# Designing a nanobody against the WGR domain of *Altericroceibacterium spongiae*

A phenylalanine in a surface loop is the most distinctive feature of this site: a greasy aromatic ring at the edge of a strand-built surface that also carries charge. The target is a WGR domain-containing protein from *Altericroceibacterium spongiae*, and the sequence below may be one domain of it.

Target sequence: MEELQIYWRAEDPARNIARAYHLSVSHDLFGWICVETRWGRIGCTGQSQRRAFPEEQEARRYIRSIMRKRATAPARIGTAYRIVEGSENQINI

The binder is a nanobody, a single antibody domain of 114 residues that makes contact through its CDR loops and part of its framework. Residues are numbered sequentially along each chain, not by an antibody scheme.

Starting nanobody sequence: QVQLVESGGGLVQAGGSLRLSCAASGSIASAEFMGWYRQAPGKQRELVAAIRSNGQIGYADSVKGRFTLSRDNAKNTVYLQMNSLKPEDTAVYYCNVVLELVYWGQGTQVTVSS

This is the structural model for those sequences.
């Protein structure tokens, strides 16, 4: 599975929304696929999670769930996440 | 929230040894991943040694046979024993622990002189 990085932002000053979201895909010393997500208010350190998968199919399912969560932001928080670096086309969903 | 504090870095001559410690402010017994990264000046941070929740321990090829990772859950501490040190091991070493969230230490400098 190819390594990749995607950065999103969701901004609505009227609602005090200033969110950043980052997805990275890499490999560890064990050959496992590591999916790390980092999120928080723009300009803040934020928080992150990392999940590791022995098989590509599991990693792809997890990545697809992250993508869906970003895409459904207008219905959930009233503003859209937009990609500011990277591309969804890097992931075969 | 978990804080990680690295210690044991310093200046050592080539061929020498250092033992790095990473003390956690909370339990690491359930950690999915515990490991050490290093970053030399002008280089990208690289994973050096790690242990997974299933007990697997892995090392970067550049340190195999010289470095040993261990953990003490009762003390919430992860160790990196570094033997046969070389000038190319000079870097800031960072502790990394993955629980529900990812935690990083602030780093400890290791300098190996010839």
């Amino acid at each position: 599975m190819e390594e990749l990085q995607i950065y999103w932002r969701a901004e609505d000053p009227a609602r005090n929304i200033a969110r950043a979201y980052h997805l990275s895909v890499s490999h560890d010393l064990f050959g496992w696929i590591c999916v790390e997500t980092r999120w928080g208010r723009i300009g803040c350190t934020g928080q992150s999670q990392r999940r590791a998968f022995p098989e590509e199919q599991e990693a792809r399912r997890y990545i697809r769930s992250i993508m869906r969560k970003r895409a459904t932001a207008p219905a959930r928080i009233g503003t859209a996440y937009r990609i500011v670096e990277g591309s969804e086309n890097q992931i075969n969903i | 929230q978990v804080q990680l504090v690295e210690s044991g870095g310093g200046l050592v001559q080539a061929g020498g040894s250092l033992r790095l410690s990473c003390a956690a402010s909370g339990s690491i017994a359930s950690a999915e991943f515990m490991g050490w990264y290093r970053q030399a000046p002008g280089k990208q941070r690289e994973l050096v040694a790690a242990i997974r929740s299933n007990g697997q321990i892995g090392y970067a090829d550049s340190v195999k046979g010289r470095f040993t990772l261990s953990r003490d859950n009762a003390k919430n501490t992860v160790y990196l024993q570094m033997n046969s040190l070389k000038p190319e091991d000079t870097a800031v070493y960072y502790c990394n622990v993955v629980l529900e969230l990812v935690y990083w230490g602030q780093g400890t400098q290791v300098t190996v002189s010839s």

The phenylalanine is the target's F30. Beside it in the loop is L29, and the neighbouring strands supply D28, W32, E36, W39, Q47, S48, Q49 and R50. In the starting model, the binder's CDR2 covers the F30 side: A50, R52 and Q56 all rest against that ring, and R52 also pairs its charge with D28. CDR3 covers the other side, where L101 lies against W39 and Q47, V102 pairs backbone to backbone with S48, and N96 hydrogen-bonds to R50.

All structures and outcomes here are computed, not measured, so experiments could tell a different story. Whether any of these designs binds is unknown. Each variant is compared with the template, meaning the best design so far.

## G to A at position 58

With A in place of G at position 58 in CDR2, the modelled interaction gets stronger, and the variant becomes the template. The binder's G58 has no side chain and only grazes the target's L29 and F30. A58 rests properly against both. The likely reason is size: one small nonpolar group adds contact with two nonpolar neighbours.

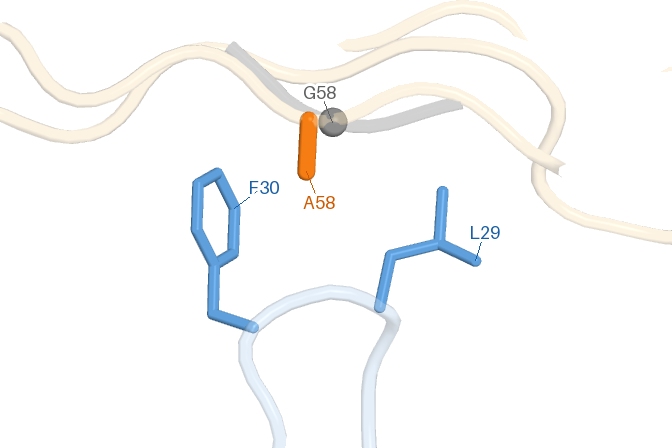
G to A at position 58, with the old side chain in gray, the new one in orange and the target's L29 and F30 in blue. Dashes in these pictures mark polar contacts in a single prediction; some don't hold up in repeat predictions, and the text doesn't count them.

## I to F at position 51

Substituting F for I at position 51 makes the modelled interaction far weaker, so the template stays. The binder's I51, in CDR2, has only a slight contact with the target's F30. With F51, the model no longer settles on a docking arrangement it can trust. An inference is that the larger aromatic ring is too bulky for this part of CDR2.

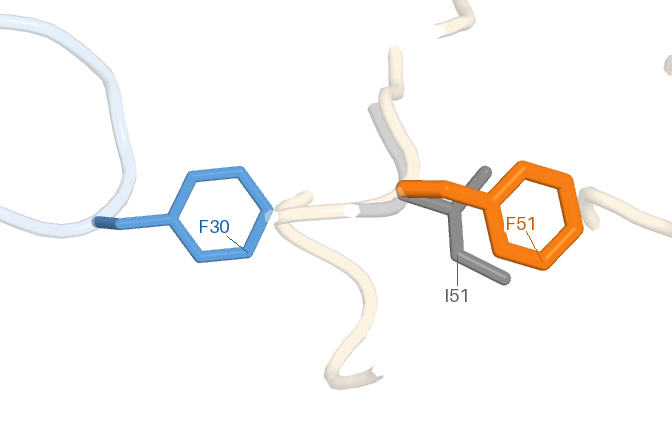
I to F at position 51, the variant laid onto the template's pose, with the target's F30.

## R to Y at position 52

Here R gives way to Y at position 52, and the modelled interaction gets far weaker; the template is kept. The binder's R52 does two jobs in CDR2: it forms a salt bridge with the target's D28 and lies against the rings of F30 and W32. Y52 leaves no reliable docked arrangement. Y is aromatic but uncharged, so the loss of positive charge is a plausible cause.

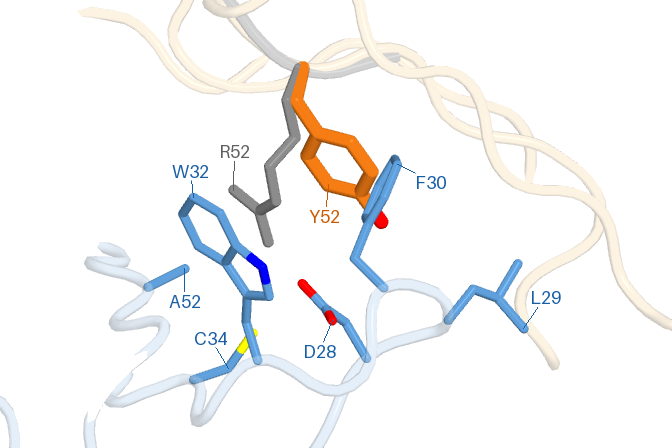
R to Y at position 52, the variant laid onto the template's pose, with the target's D28, F30 and W32 among the residues drawn.

## L to N at position 101

The swap of L for N at position 101 leaves the modelled interaction far weaker, and the template does not change. In CDR3, the binder's L101 sits against the target's W39 and Q47. N101 is similar in size but polar, and the predicted complex loses its definition. Probably a polar amide is a poor substitute for a greasy side chain against W39.

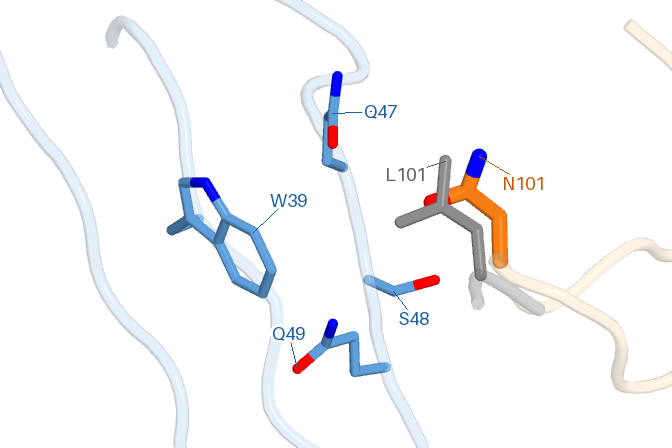
L to N at position 101, with the target's W39, Q47, S48 and Q49.

## I to L at position 57

Position 57, also in CDR2, goes from I to L. The modelled interaction gets stronger, and this variant is the new template. The contacts don't show why: the binder's I57 and L57 both make the same marginal contact with the target's F30. The two side chains are equally nonpolar and the same size, differing only in where they branch.

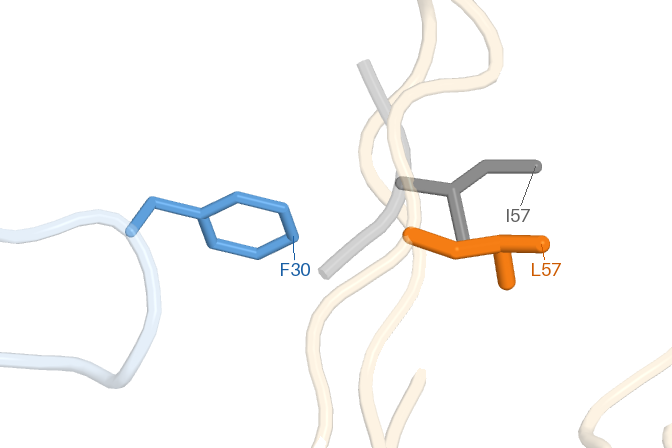
I to L at position 57, with the target's F30.

## R to L at position 52

Replacing R with L at position 52 weakens the modelled interaction severely, so the variant is set aside. The binder's R52 still bridges to the target's D28 and covers F30 and W32 in this template. L52 could offer nonpolar contact to the rings but has no charge, and no dependable pose emerges. As with Y at this position, the missing positive charge is the simplest inference.

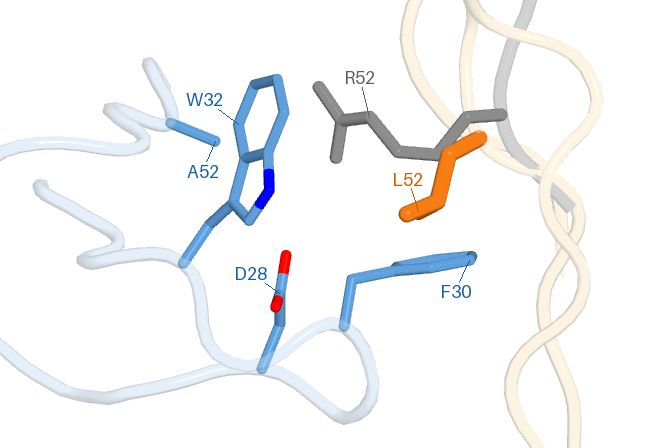
R to L at position 52, the variant laid onto the template's pose, with the target's D28, F30 and W32 among the residues drawn.

## V to S at position 102

When S replaces V at position 102 in CDR3, the modelled interaction becomes stronger, and the template is updated. The binder's S102 keeps the backbone pairing with the target's S48 and still touches S48 and Q49, but gives up V102's contact with R50.

Other contacts shift as well. The binder's F33, in CDR1, now lies against R50, and its framework R45 forms a salt bridge with the target's E36. In exchange, R52 loses its salt bridge with D28, and N96 its hydrogen bond to R50. One inference is that the smaller side chain leaves room for F33 at R50.

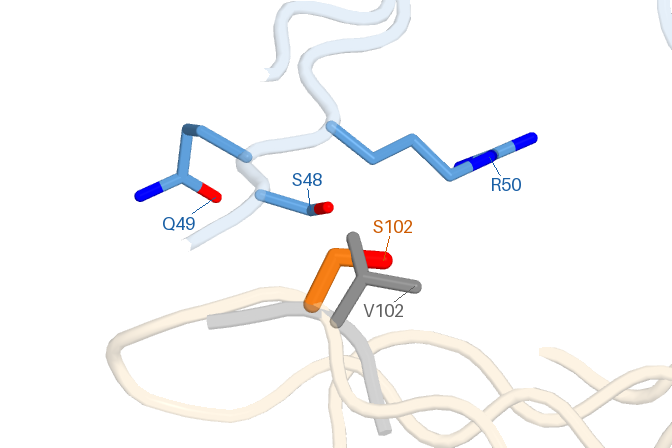
V to S at position 102, with the target's S48, Q49 and R50.

## I to W at position 51

W in place of I at position 51 gives a far weaker modelled interaction, and the template remains. The binder's W51 touches the target's F30 as lightly as I51 does, so its large ring gains nothing there. Meanwhile L101, over in CDR3, loses its contact with W39. Excess bulk is again a reasonable inference, in line with F at this position.

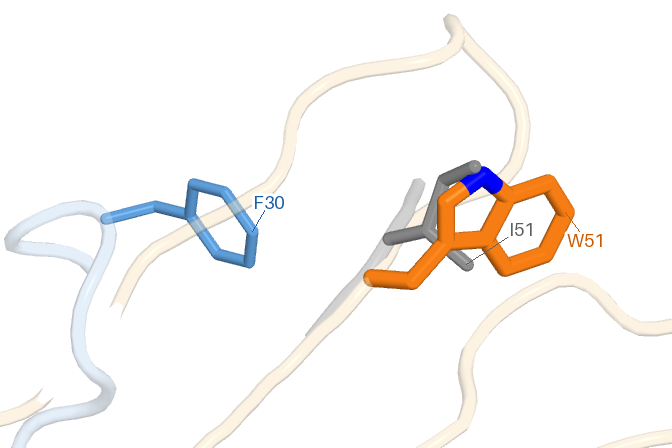
I to W at position 51, with the target's F30.

## A to I at position 50

Changing A to I at position 50 costs the modelled interaction heavily; the template is unchanged. The binder's A50 is a small CDR2 residue resting directly on the target's F30. I50 is just as nonpolar but larger, and the docked arrangement becomes uncertain. Since greasiness is retained, size is the likelier problem.

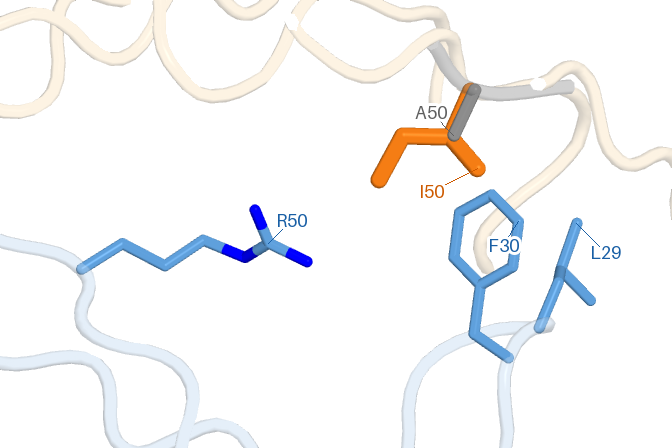
A to I at position 50, with the target's L29, F30 and R50.

## F to L at position 33

With L substituted for F at position 33, the modelled interaction is much weaker, and the template holds. The binder's F33, in CDR1, rests against the target's R50, a contact that arrived with S102. L33 is nonpolar too, yet the model finds no convincing pose. The aromatic ring may be what matters, because flat rings sit well against positively charged side chains.

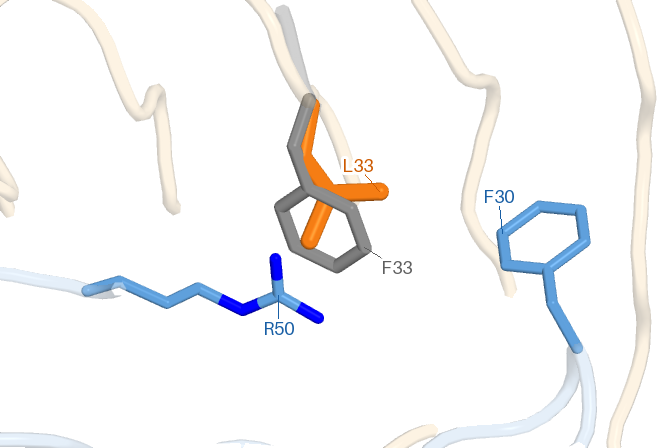
F to L at position 33, the variant laid onto the template's pose, with the target's F30 and R50.

## E to H at position 100

Trading E for H at position 100 weakens the modelled interaction plainly, though not drastically, and the template stays in place. In CDR3, the binder's residue 100 hydrogen-bonds to the target's Q49 through its backbone, and that bond survives the substitution. The side chain loses its negative charge, but the contacts don't explain why this matters.

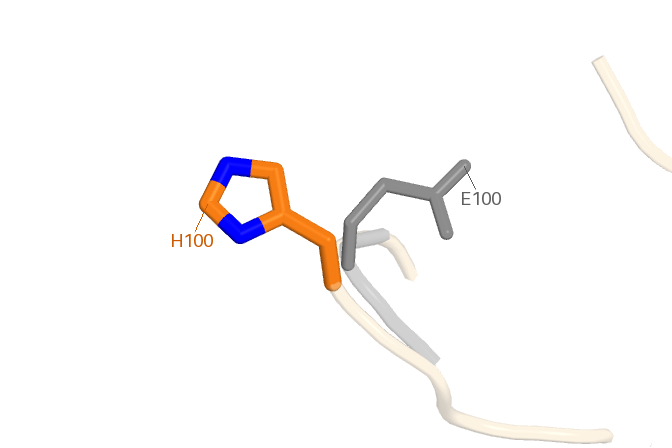
E to H at position 100, with no target residue close enough to be drawn.

## L to S at position 101

S for L at position 101 leaves a far weaker modelled interaction, so the template is retained. The binder's L101 covers the target's W39 and Q47; S101 is both smaller and polar, and confidence in the docked complex disappears. Lost nonpolar cover is the likely reason, and it also fits the result with N here.

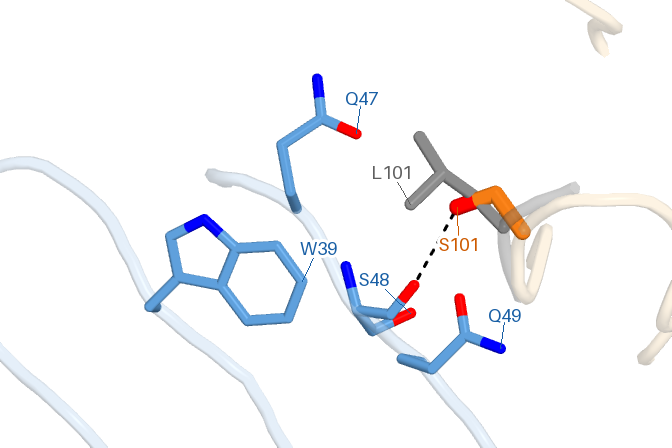
L to S at position 101, with the target's W39, Q47, S48 and Q49.

## Q to W at position 56

Putting W where Q stands at position 56 makes the modelled interaction far weaker, and the template is not replaced. The binder's Q56, in CDR2, already lies against the target's F30. W56 might seem a natural partner for another aromatic ring, but the model cannot place the complex with confidence. W is much larger than Q, so crowding is a fair guess.

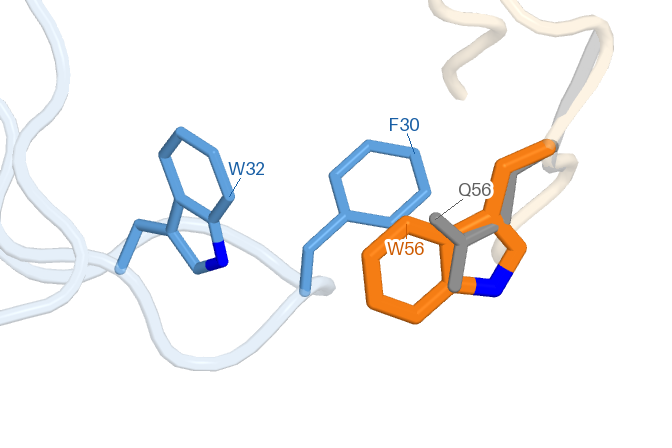
Q to W at position 56, with the target's F30 and W32.

## R to S at position 52

Cutting R back to S at position 52 sharply weakens the modelled interaction; the template is kept. In this template the binder's R52 no longer bridges to the target's D28 and only covers F30 and W32. Even so, S52 gives no trustworthy pose. The salt bridge therefore cannot be the whole story. S lacks both the positive charge and the length to cover the two rings.

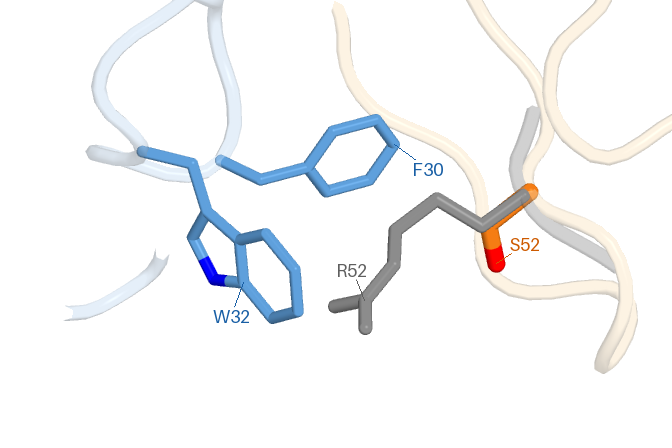
R to S at position 52, the variant laid onto the template's pose, with the target's F30 and W32.

## N to P at position 96

Installing P instead of N at position 96 produces a far weaker modelled interaction, and the template stands. The binder's N96, at the start of CDR3, now has only a faint contact with the target's R50, too little to explain so large a loss. P's rigid ring restricts the backbone, which may disturb the loop.

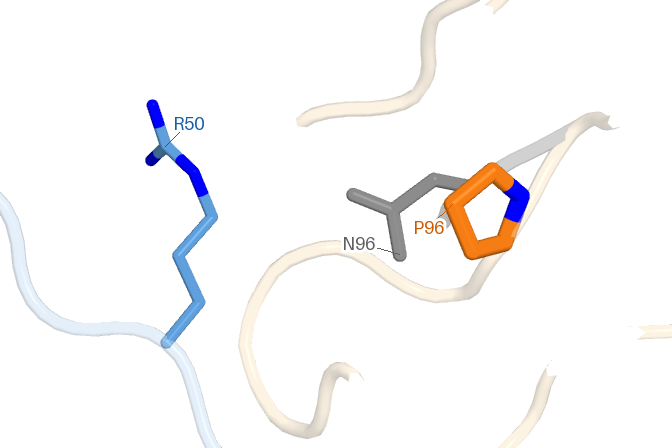
N to P at position 96, the variant laid onto the template's pose, with the target's R50.

## S to Y at position 102

Exchanging S for Y at position 102 makes the modelled interaction far weaker, and the template is unchanged. The binder's S102 pairs by backbone with the target's S48 and sits closely against S48 and Q49. Y102 yields no clear docked arrangement. Its much larger side chain probably does not fit so close to the strand.

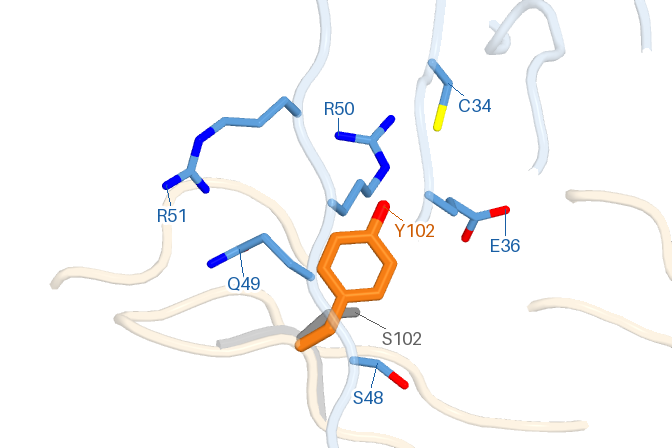
S to Y at position 102, the variant laid onto the template's pose, with the target's S48, Q49 and R50 among the residues drawn.

## The design that stands

The best design carries A58, L57 and S102, and its modelled interaction is far stronger than that of the starting nanobody.

Final nanobody sequence: QVQLVESGGGLVQAGGSLRLSCAASGSIASAEFMGWYRQAPGKQRELVAAIRSNGQLAYADSVKGRFTLSRDNAKNTVYLQMNSLKPEDTAVYYCNVVLELSYWGQGTQVTVSS

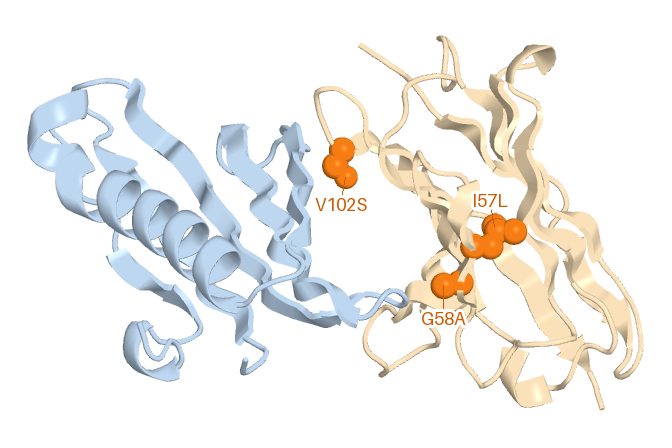
The whole final complex, target in pale blue and binder in pale orange, with the side chains that differ from the start as orange spheres.

## What this target wants from a binder

The predictions favor close, size-limited cover over the target's F30. At binder position 58, A is better than G, but position 50 should stay A, position 51 should stay I rather than a large aromatic, and Q suits position 56 better than W. L is preferred to I at 57, for reasons the contacts don't reveal.

R belongs at position 52, across F30 and W32: Y, L and S all fail there in the model, whether or not the salt bridge with D28 is present. Position 101 needs a nonpolar side chain against W39 and Q47, and both polar replacements do badly.

Beside S48 and Q49, position 102 favors a small side chain: S improves on V, while Y is far worse. Near R50, the aromatic F33 is preferred to L. Keeping E at 100 and N at 96 is also favored, though the contacts give little reason for either. What to avoid, then, is added bulk at positions 50, 51, 56 and 102, loss of the arginine at 52, and polar side chains facing W39.